Researcher: The nanobody covers a largely helical surface, with some adjoining loops, on a metalloregulation DNA-binding stress protein from Bacillales. Both chains are numbered sequentially, without an antibody numbering scheme.

The target is MNLENVLNQQIADFNVLYTKLHRFHWYVKGPQFFTLHEKFEEFYNETADYIDEYAERLLAIGGSPIATMKQFLQAATLSEDGNEQTSKRVKKW

The starting binder is EVQLVESGGGLVQAGGSLRLSCVASGITFSPIGLAWYRQPPGNERDWVATIFIRTTDQADSVKGRFTVSRDNAKNTLYLQMNSLEPEDTATYYCWDINHEIWGQGTLVTVSS

Here is the predicted structure of the unmutated complex.
């Protein structure tokens, strides 16, 4: 896999992760709710910065960042619904 | 498939130390978000610590005593637990935020 494809796969996976972190932010429950609610927000904000970093790096080497939701889902290795081992999407944390 | 296997649990006296390991396998994307949770007997899982991209954080109850780290070359997440207290007795789980996968857990028992 060449560098452009590697960077675009990372961009795709970060976009999927960004969406997953919003889901965690909205649905987290339990006694640590306020702490974890804040942490997941911090995480998706940091993820957004990373997406931009990777896209700008790809442009700097003459590549073309993918930039549509369809492209992200096609290139991503992450599942958007977390079914790799999961039993339920919403968990108390 | 991605799998997480915890190890390093055991029986330890109060004031003692343990280092837990969580080894990830089944590589499709390097994990960038990993967490430790613990489930005390008869209770719900509590968040303990997270390493996300470049930052680490710990729950207030373990700050100053527990340190999370990772070795990316070994696909391993660590939890260094110092100054252990009986209240730290729990099954400790690692969680891969990216893949939403849990390990099977490792039991830590802290005797007084």
């Amino acid at each position: 896999m060449n560098l452009e494809n590697v960077l675009n796969q990372q961009i795709a996976d970060f976009n999927v992760l960004y969406t997953k972190l919003h889901r965690f932010h909205w649905y987290v429950k339990g006694p640590q709710f306020f702490t974890l609610h804040e942490k997941f927000e911090e995480f998706y904000n940091e993820t957004a910065d990373y997406i931009d970093e990777y896209a700008e790096r790809l442009l700097a080497i003459g590549g073309s960042p993918i930039a549509t939701m369809k492209q992200f889902l096609q290139a991503a290795t992450l599942s958007e619904d977390g079914n790799e081992q999961t039993s339920k999407r919403v968990k108390k944390w | 498939e991605v799998q997480l296997v915890e190890s390093g649990g055991g029986l330890v006296q109060a004031g003692g130390s343990l280092r837990l390991s969580c080894v990830a396998s089944g590589i499709t994307f390097s994990p960038i978000g990993l967490a430790w949770y613990r489930q005390p007997p008869g209770n719900e899982r509590d968040w303990v610590a997270t390493i996300f991209i470049r930052t680490t954080d710990q729950a207030d109850s373990v700050k100053g005593r527990f340190t999370v780290s990772r070795d990316n070359a070994k696909n391993t997440l660590y939890l260094q637990m110092n100054s252990l207290e009986p209240e730290d007795t729990a099954t400790y789980y690692c969680w891969d935020i990216n893949h939403e996968i849990w390990g099977q857990g490792t039991l830590v028992t802290v005797s007084s």

Modeller: That surface mixes hydrophobic side chains with charged ones. All structures and outcomes here are computed, not measured, with each effect coming from a comparison of predicted interfaces. Each round mutates the incumbent, the best design so far.

Researcher: What does F52->D do in the binder's CDR2?

Modeller: Predicted binding is far weaker. The phenylalanine lies against target L17, L21, F43 and E46, whereas the aspartate variant has no reliable placement. Removing a ring from a hydrophobic patch and putting an acid near E46 are both plausible causes.

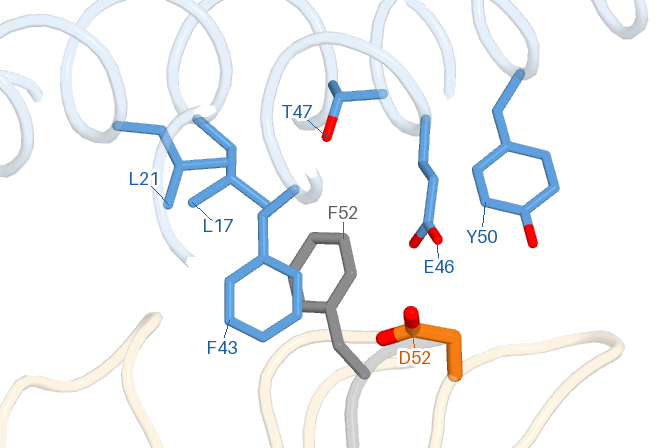
F52->D is shown near target L17, L21, F43 and E46, with the old side chain gray, the new one orange and target residues blue. Dashes in these pictures mark polar contacts in a single prediction; a bond that most other predictions lack is treated as absent in the text.

Researcher: And T50->M, also in CDR2?

Modeller: It scores above the starting design and becomes the incumbent. Both side chains touch target F43, but the longer, nonpolar methionine probably fits against the ring better. Binder W95 also gains contact with target W93.

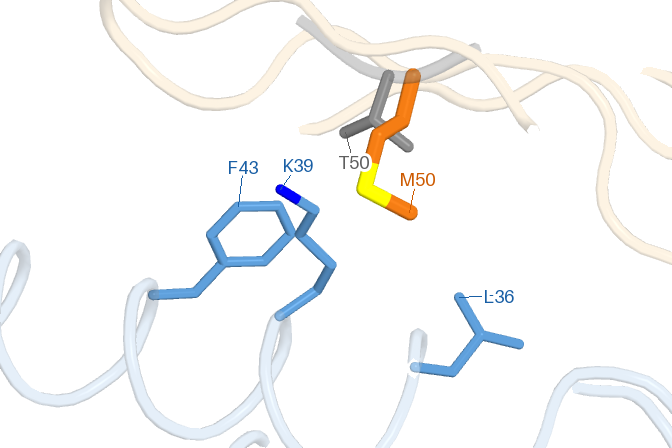
T50->M is shown with target L36, K39 and F43.

Researcher: How does H99->R fare in CDR3?

Modeller: It ranks level with the incumbent, so histidine stays. The histidine rests on target L78, while arginine only grazes K20, L78 and G82. That histidine contact seems to contribute little.

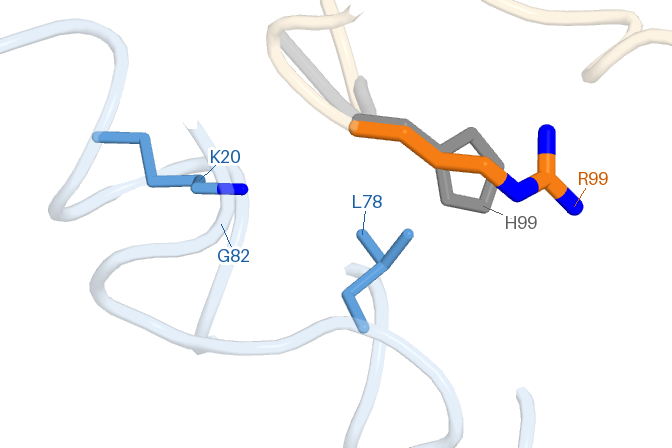
H99->R is shown with target K20, L78 and G82.

Researcher: What about I101->Q, further along CDR3?

Modeller: Predicted binding is essentially unchanged, and isoleucine remains. Neither side chain makes lasting contact with the target, which probably explains why added polarity matters so little.

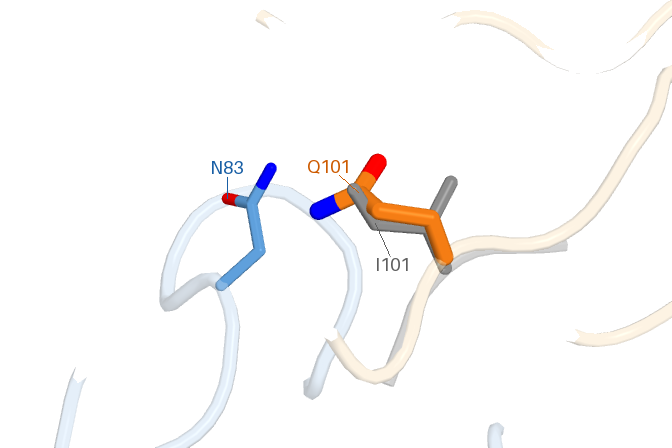
I101->Q is shown with target N83.

Researcher: What happens with F29->S in CDR1?

Modeller: It scores about the same and is not kept. In the incumbent, the ring meets target D13, F14 and L17, while serine just brushes Q10. The ring apparently adds less than its contacts suggest.

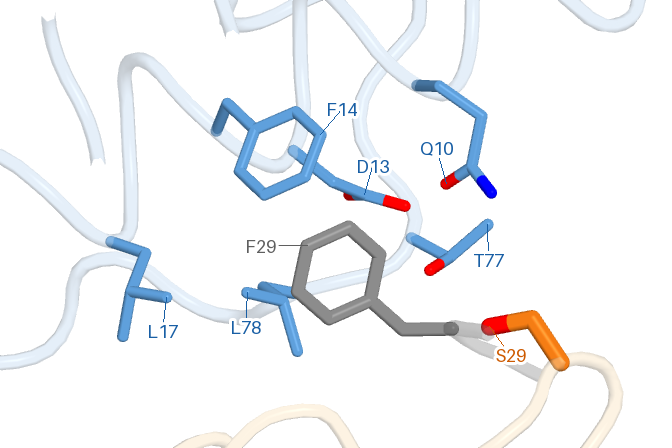
F29->S is shown with target Q10, D13, F14 and L17.

Researcher: How about N98->Y in CDR3?

Modeller: That is expected to hurt. Tyrosine keeps the asparagine's contacts with target L17 and L78 and its backbone hydrogen bond to K20, but the binder settles differently. Binder F52 loses target L17 and binder H99 loses target L78, although binder W47 gains target K39. The ring may be too bulky to fit without displacing other contacts.

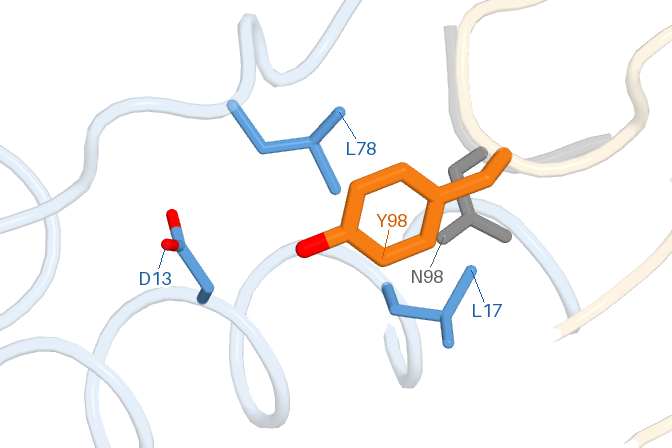
N98->Y is shown with target D13, L17 and L78.

Researcher: What does E100->Y do in the same loop?

Modeller: It ranks far lower. The glutamate forms salt bridges with target K20 and R23 and lies against K20, F24 and G82. With tyrosine, no dependable complex emerges. Losing the charge that pairs with those basic residues is a likely cause, though bulk may contribute.

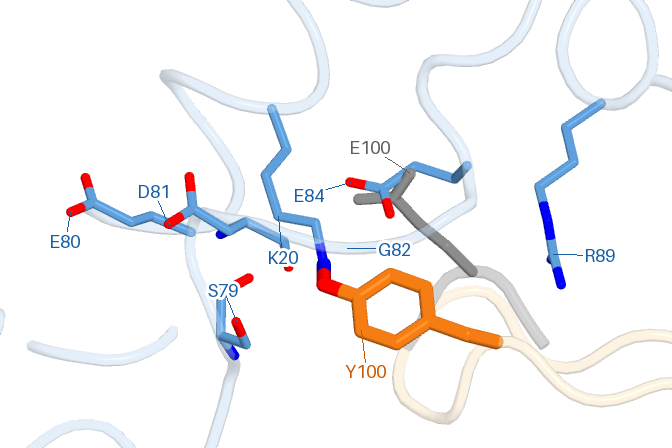
E100->Y is shown with target K20, D81, G82 and R89.

Researcher: Back in CDR2, what about F52->E?

Modeller: Predicted binding is much weaker. Glutamate still touches target F43, but gives up L17 and L21 and sits near the like charge of target E46. The binder moves, with its R54 gaining a salt bridge to target E53 and its Y37 leaving target W93. As with aspartate, lost hydrophobic contact and repulsion probably combine.

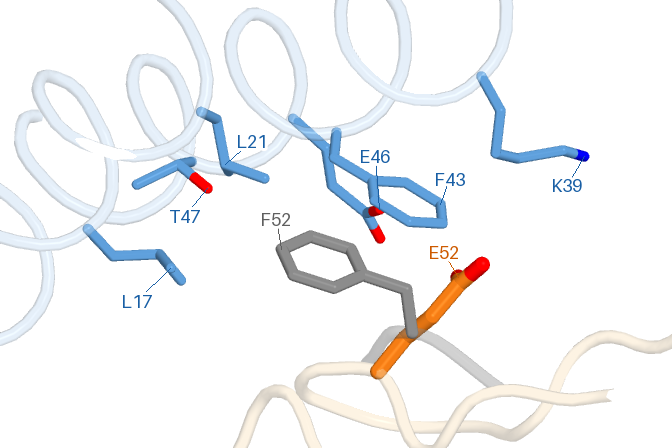
F52->E is shown with target L17, L21, F43 and E46.

Researcher: And F29->Y in CDR1?

Modeller: It ranks alongside the incumbent, which stays. Tyrosine trades the contacts with target D13, F14 and L17 for a hydrogen bond to T77. Neither arrangement appears to offer an advantage.

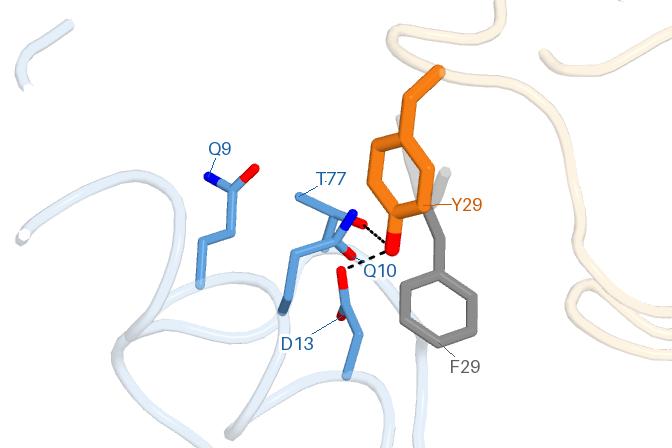
F29->Y is shown with target Q10, D13 and T77, with the old binder laid onto the new pose.

Researcher: What comes of R54->Y in CDR2?

Modeller: It scores below the incumbent. Arginine both touches target Y50 and hydrogen bonds to it, while tyrosine keeps only the touch. The binder also repositions, so its N98 loses target L17 and its E100 no longer nestles against target K20. The missing hydrogen bond, the movement or both could be responsible.

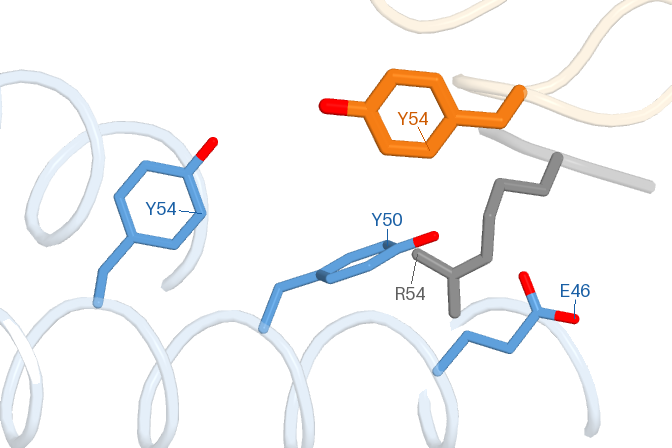
Binder R54->Y is shown with target E46, Y50 and Y54.

Researcher: How does N98->L do in CDR3?

Modeller: Predicted binding is stronger, and leucine joins M50 in the incumbent. Contacts with target L17 and L78 persist, as does the backbone hydrogen bond to K20, though binder E100 loses some close contact with K20. Leucine is near asparagine in size but nonpolar, so it plausibly suits the target's leucines without tyrosine's bulk.

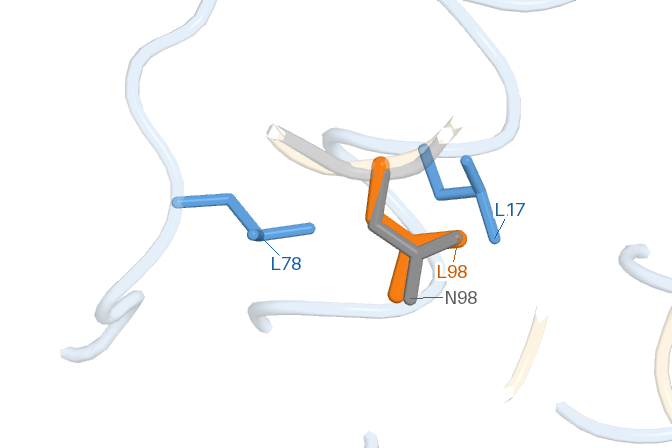
N98->L is shown with target L17 and L78.

Researcher: What about its neighbour, I97->M?

Modeller: It is expected to help and is carried forward. Isoleucine touches target F24, whereas methionine reaches F43. Binder F29 also gains contact with target F14 and L78, and binder W47 with target Q32. A flexible, unbranched chain may fit this aromatic patch better, though the benefit could come partly from those other contacts.

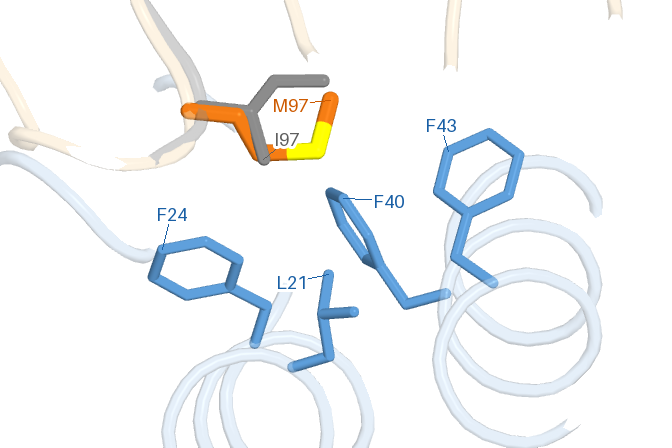
I97->M is shown with target L21, F24, F40 and F43.

Researcher: What does E100->Q do in CDR3?

Modeller: It scores far below the incumbent. Glutamine still touches target K20 and F24 and hydrogen bonds to K20, but the salt bridges to K20 and R23 are gone. Binder F29 loses target D13, F14 and L78, while binder I32 gains target L17. Since glutamine has nearly glutamate's shape, the charge is probably what matters.

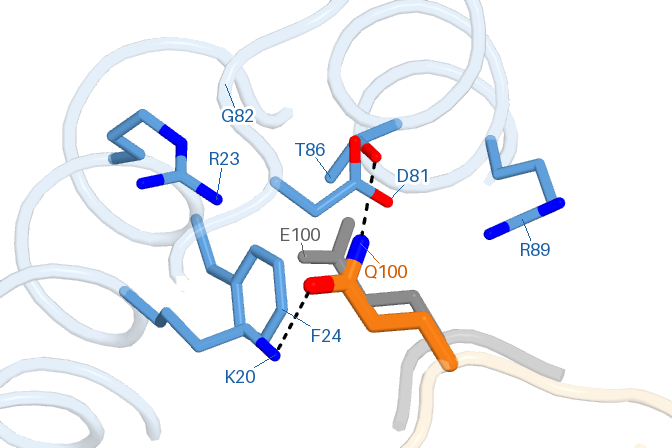
E100->Q is shown with target K20, R23, F24 and G82.

Researcher: And F29->I in CDR1?

Modeller: Predicted binding hardly changes, so phenylalanine stays. The ring now touches target Q10, D13, F14 and L78, of which isoleucine keeps D13 and L78. This again suggests a tolerant position.

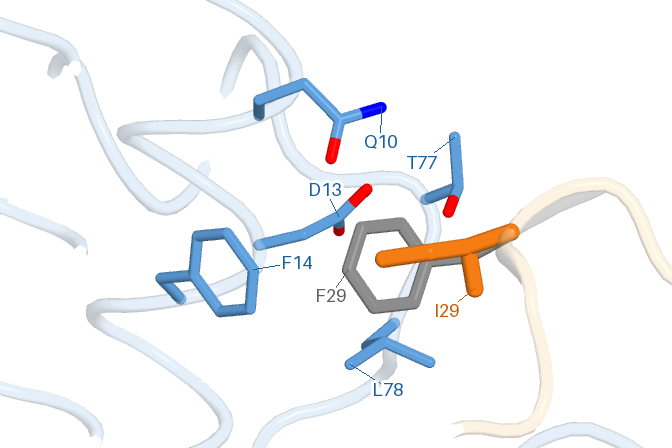
F29->I is shown with target Q10, D13, F14 and L78.

Researcher: How does E100->L fare in CDR3?

Modeller: It is expected to hurt badly. Leucine keeps contact with target F24 and G82 but cannot pair with K20 or R23, and binder F29 again leaves target D13, F14 and L78. Hydrophobic contact seems a poor substitute for the salt bridges.

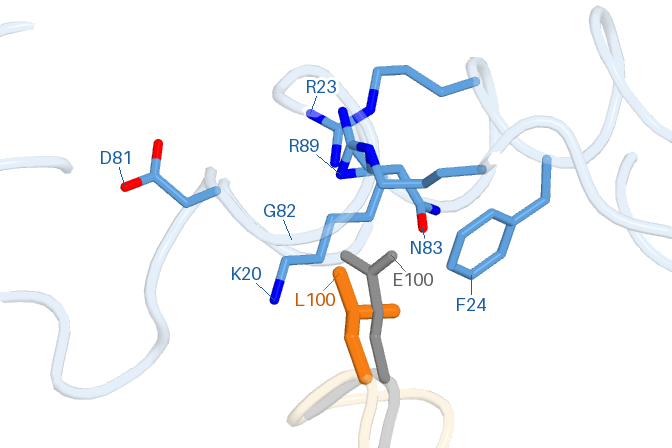
E100->L is shown with target K20, R23, F24 and G82.

Researcher: What about E100->D?

Modeller: It ranks far lower too. Aspartate keeps the negative charge, yet touches only target F24 and forms no salt bridge. Binder F29 loses the same contacts as before. The shorter chain probably cannot deliver its charge to target K20 and R23, so reach appears to matter as well.

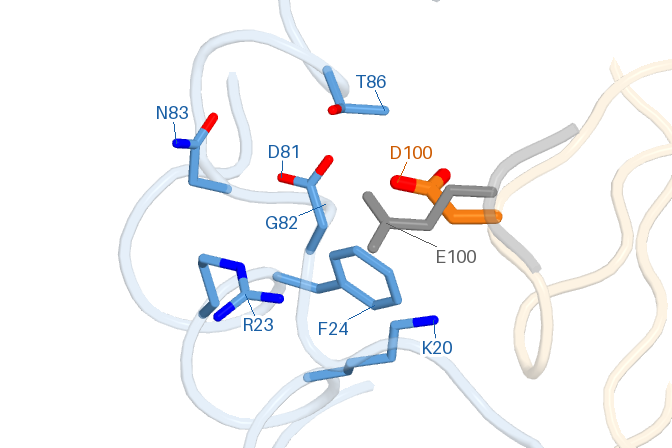
E100->D is shown with target K20, R23, F24 and G82.

Researcher: What happens with F52->W in CDR2?

Modeller: Predicted binding is weaker. Tryptophan keeps target F43 and hydrogen bonds to target E46, but loses L17 and L21. Binder W47 gains target K39, while binder F29 loses target D13, F14 and L78. Every replacement tried here fails to hold the contacts with those leucines, which suggests that phenylalanine's fit matters.

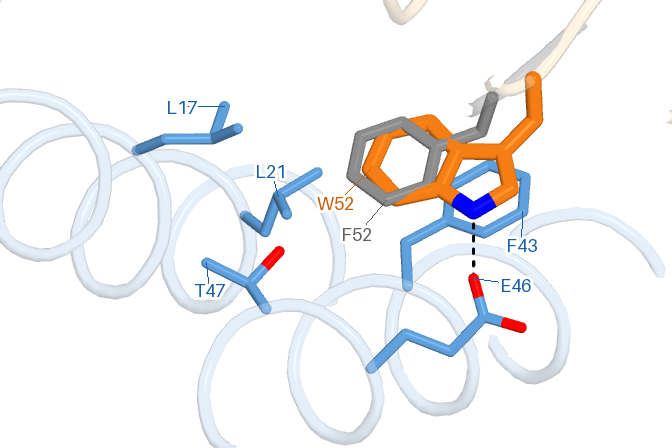
F52->W is shown with target L17, L21, F43 and E46.

Researcher: And F29->A in CDR1?

Modeller: It scores level with the incumbent and is not adopted. Alanine gives up target Q10, D13, F14 and L78 and makes no consistent contact of its own. The loss of F29's contacts in other rounds is therefore unlikely to explain their lower ranks by itself.

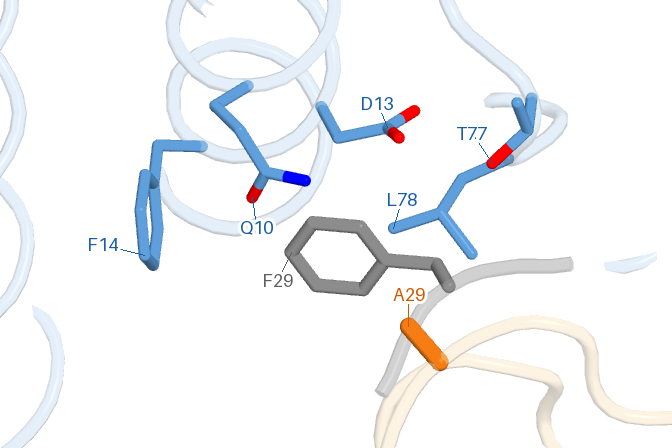
F29->A is shown with target Q10, D13, F14 and L78.

Researcher: Which design is best overall?

Modeller: The one carrying T50->M + I97->M + N98->L. It ranks far higher than the start and its predicted interface is confident, though whether it really binds is unknown.

Its sequence is EVQLVESGGGLVQAGGSLRLSCVASGITFSPIGLAWYRQPPGNERDWVAMIFIRTTDQADSVKGRFTVSRDNAKNTLYLQMNSLEPEDTATYYCWDMLHEIWGQGTLVTVSS

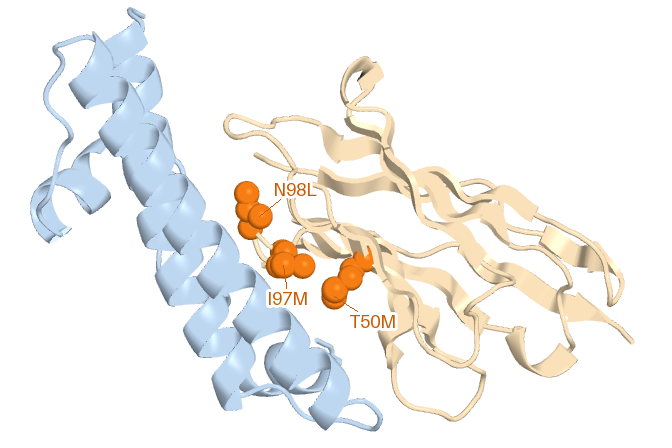
The whole final complex is shown with the target pale blue, the binder pale orange and the side chains that differ from the start as orange spheres.

Researcher: So what does this target want from a binder?

Modeller: The predictions favor well-fitted hydrophobic side chains alongside a precisely placed acid. At binder position 100 they favor glutamate, with both the charge and the length to pair with target K20 and R23. At 52 they favor phenylalanine, against target L17, L21 and F43. Methionines at binder positions 50 and 97 suit target F43, and leucine at 98 suits target L17 and L78. Arginine is preferred over tyrosine at binder position 54.

Binder W47, D57 and W95 also contact the target, but no round tests them. Binder position 29 tolerates every substitution tried, and 99 and 101 each tolerate the one tried there.

The predictions argue against neutralizing or shortening binder E100, placing an acid at binder position 52 near target E46, and introducing oversized rings, such as tryptophan at 52 or tyrosine at 98.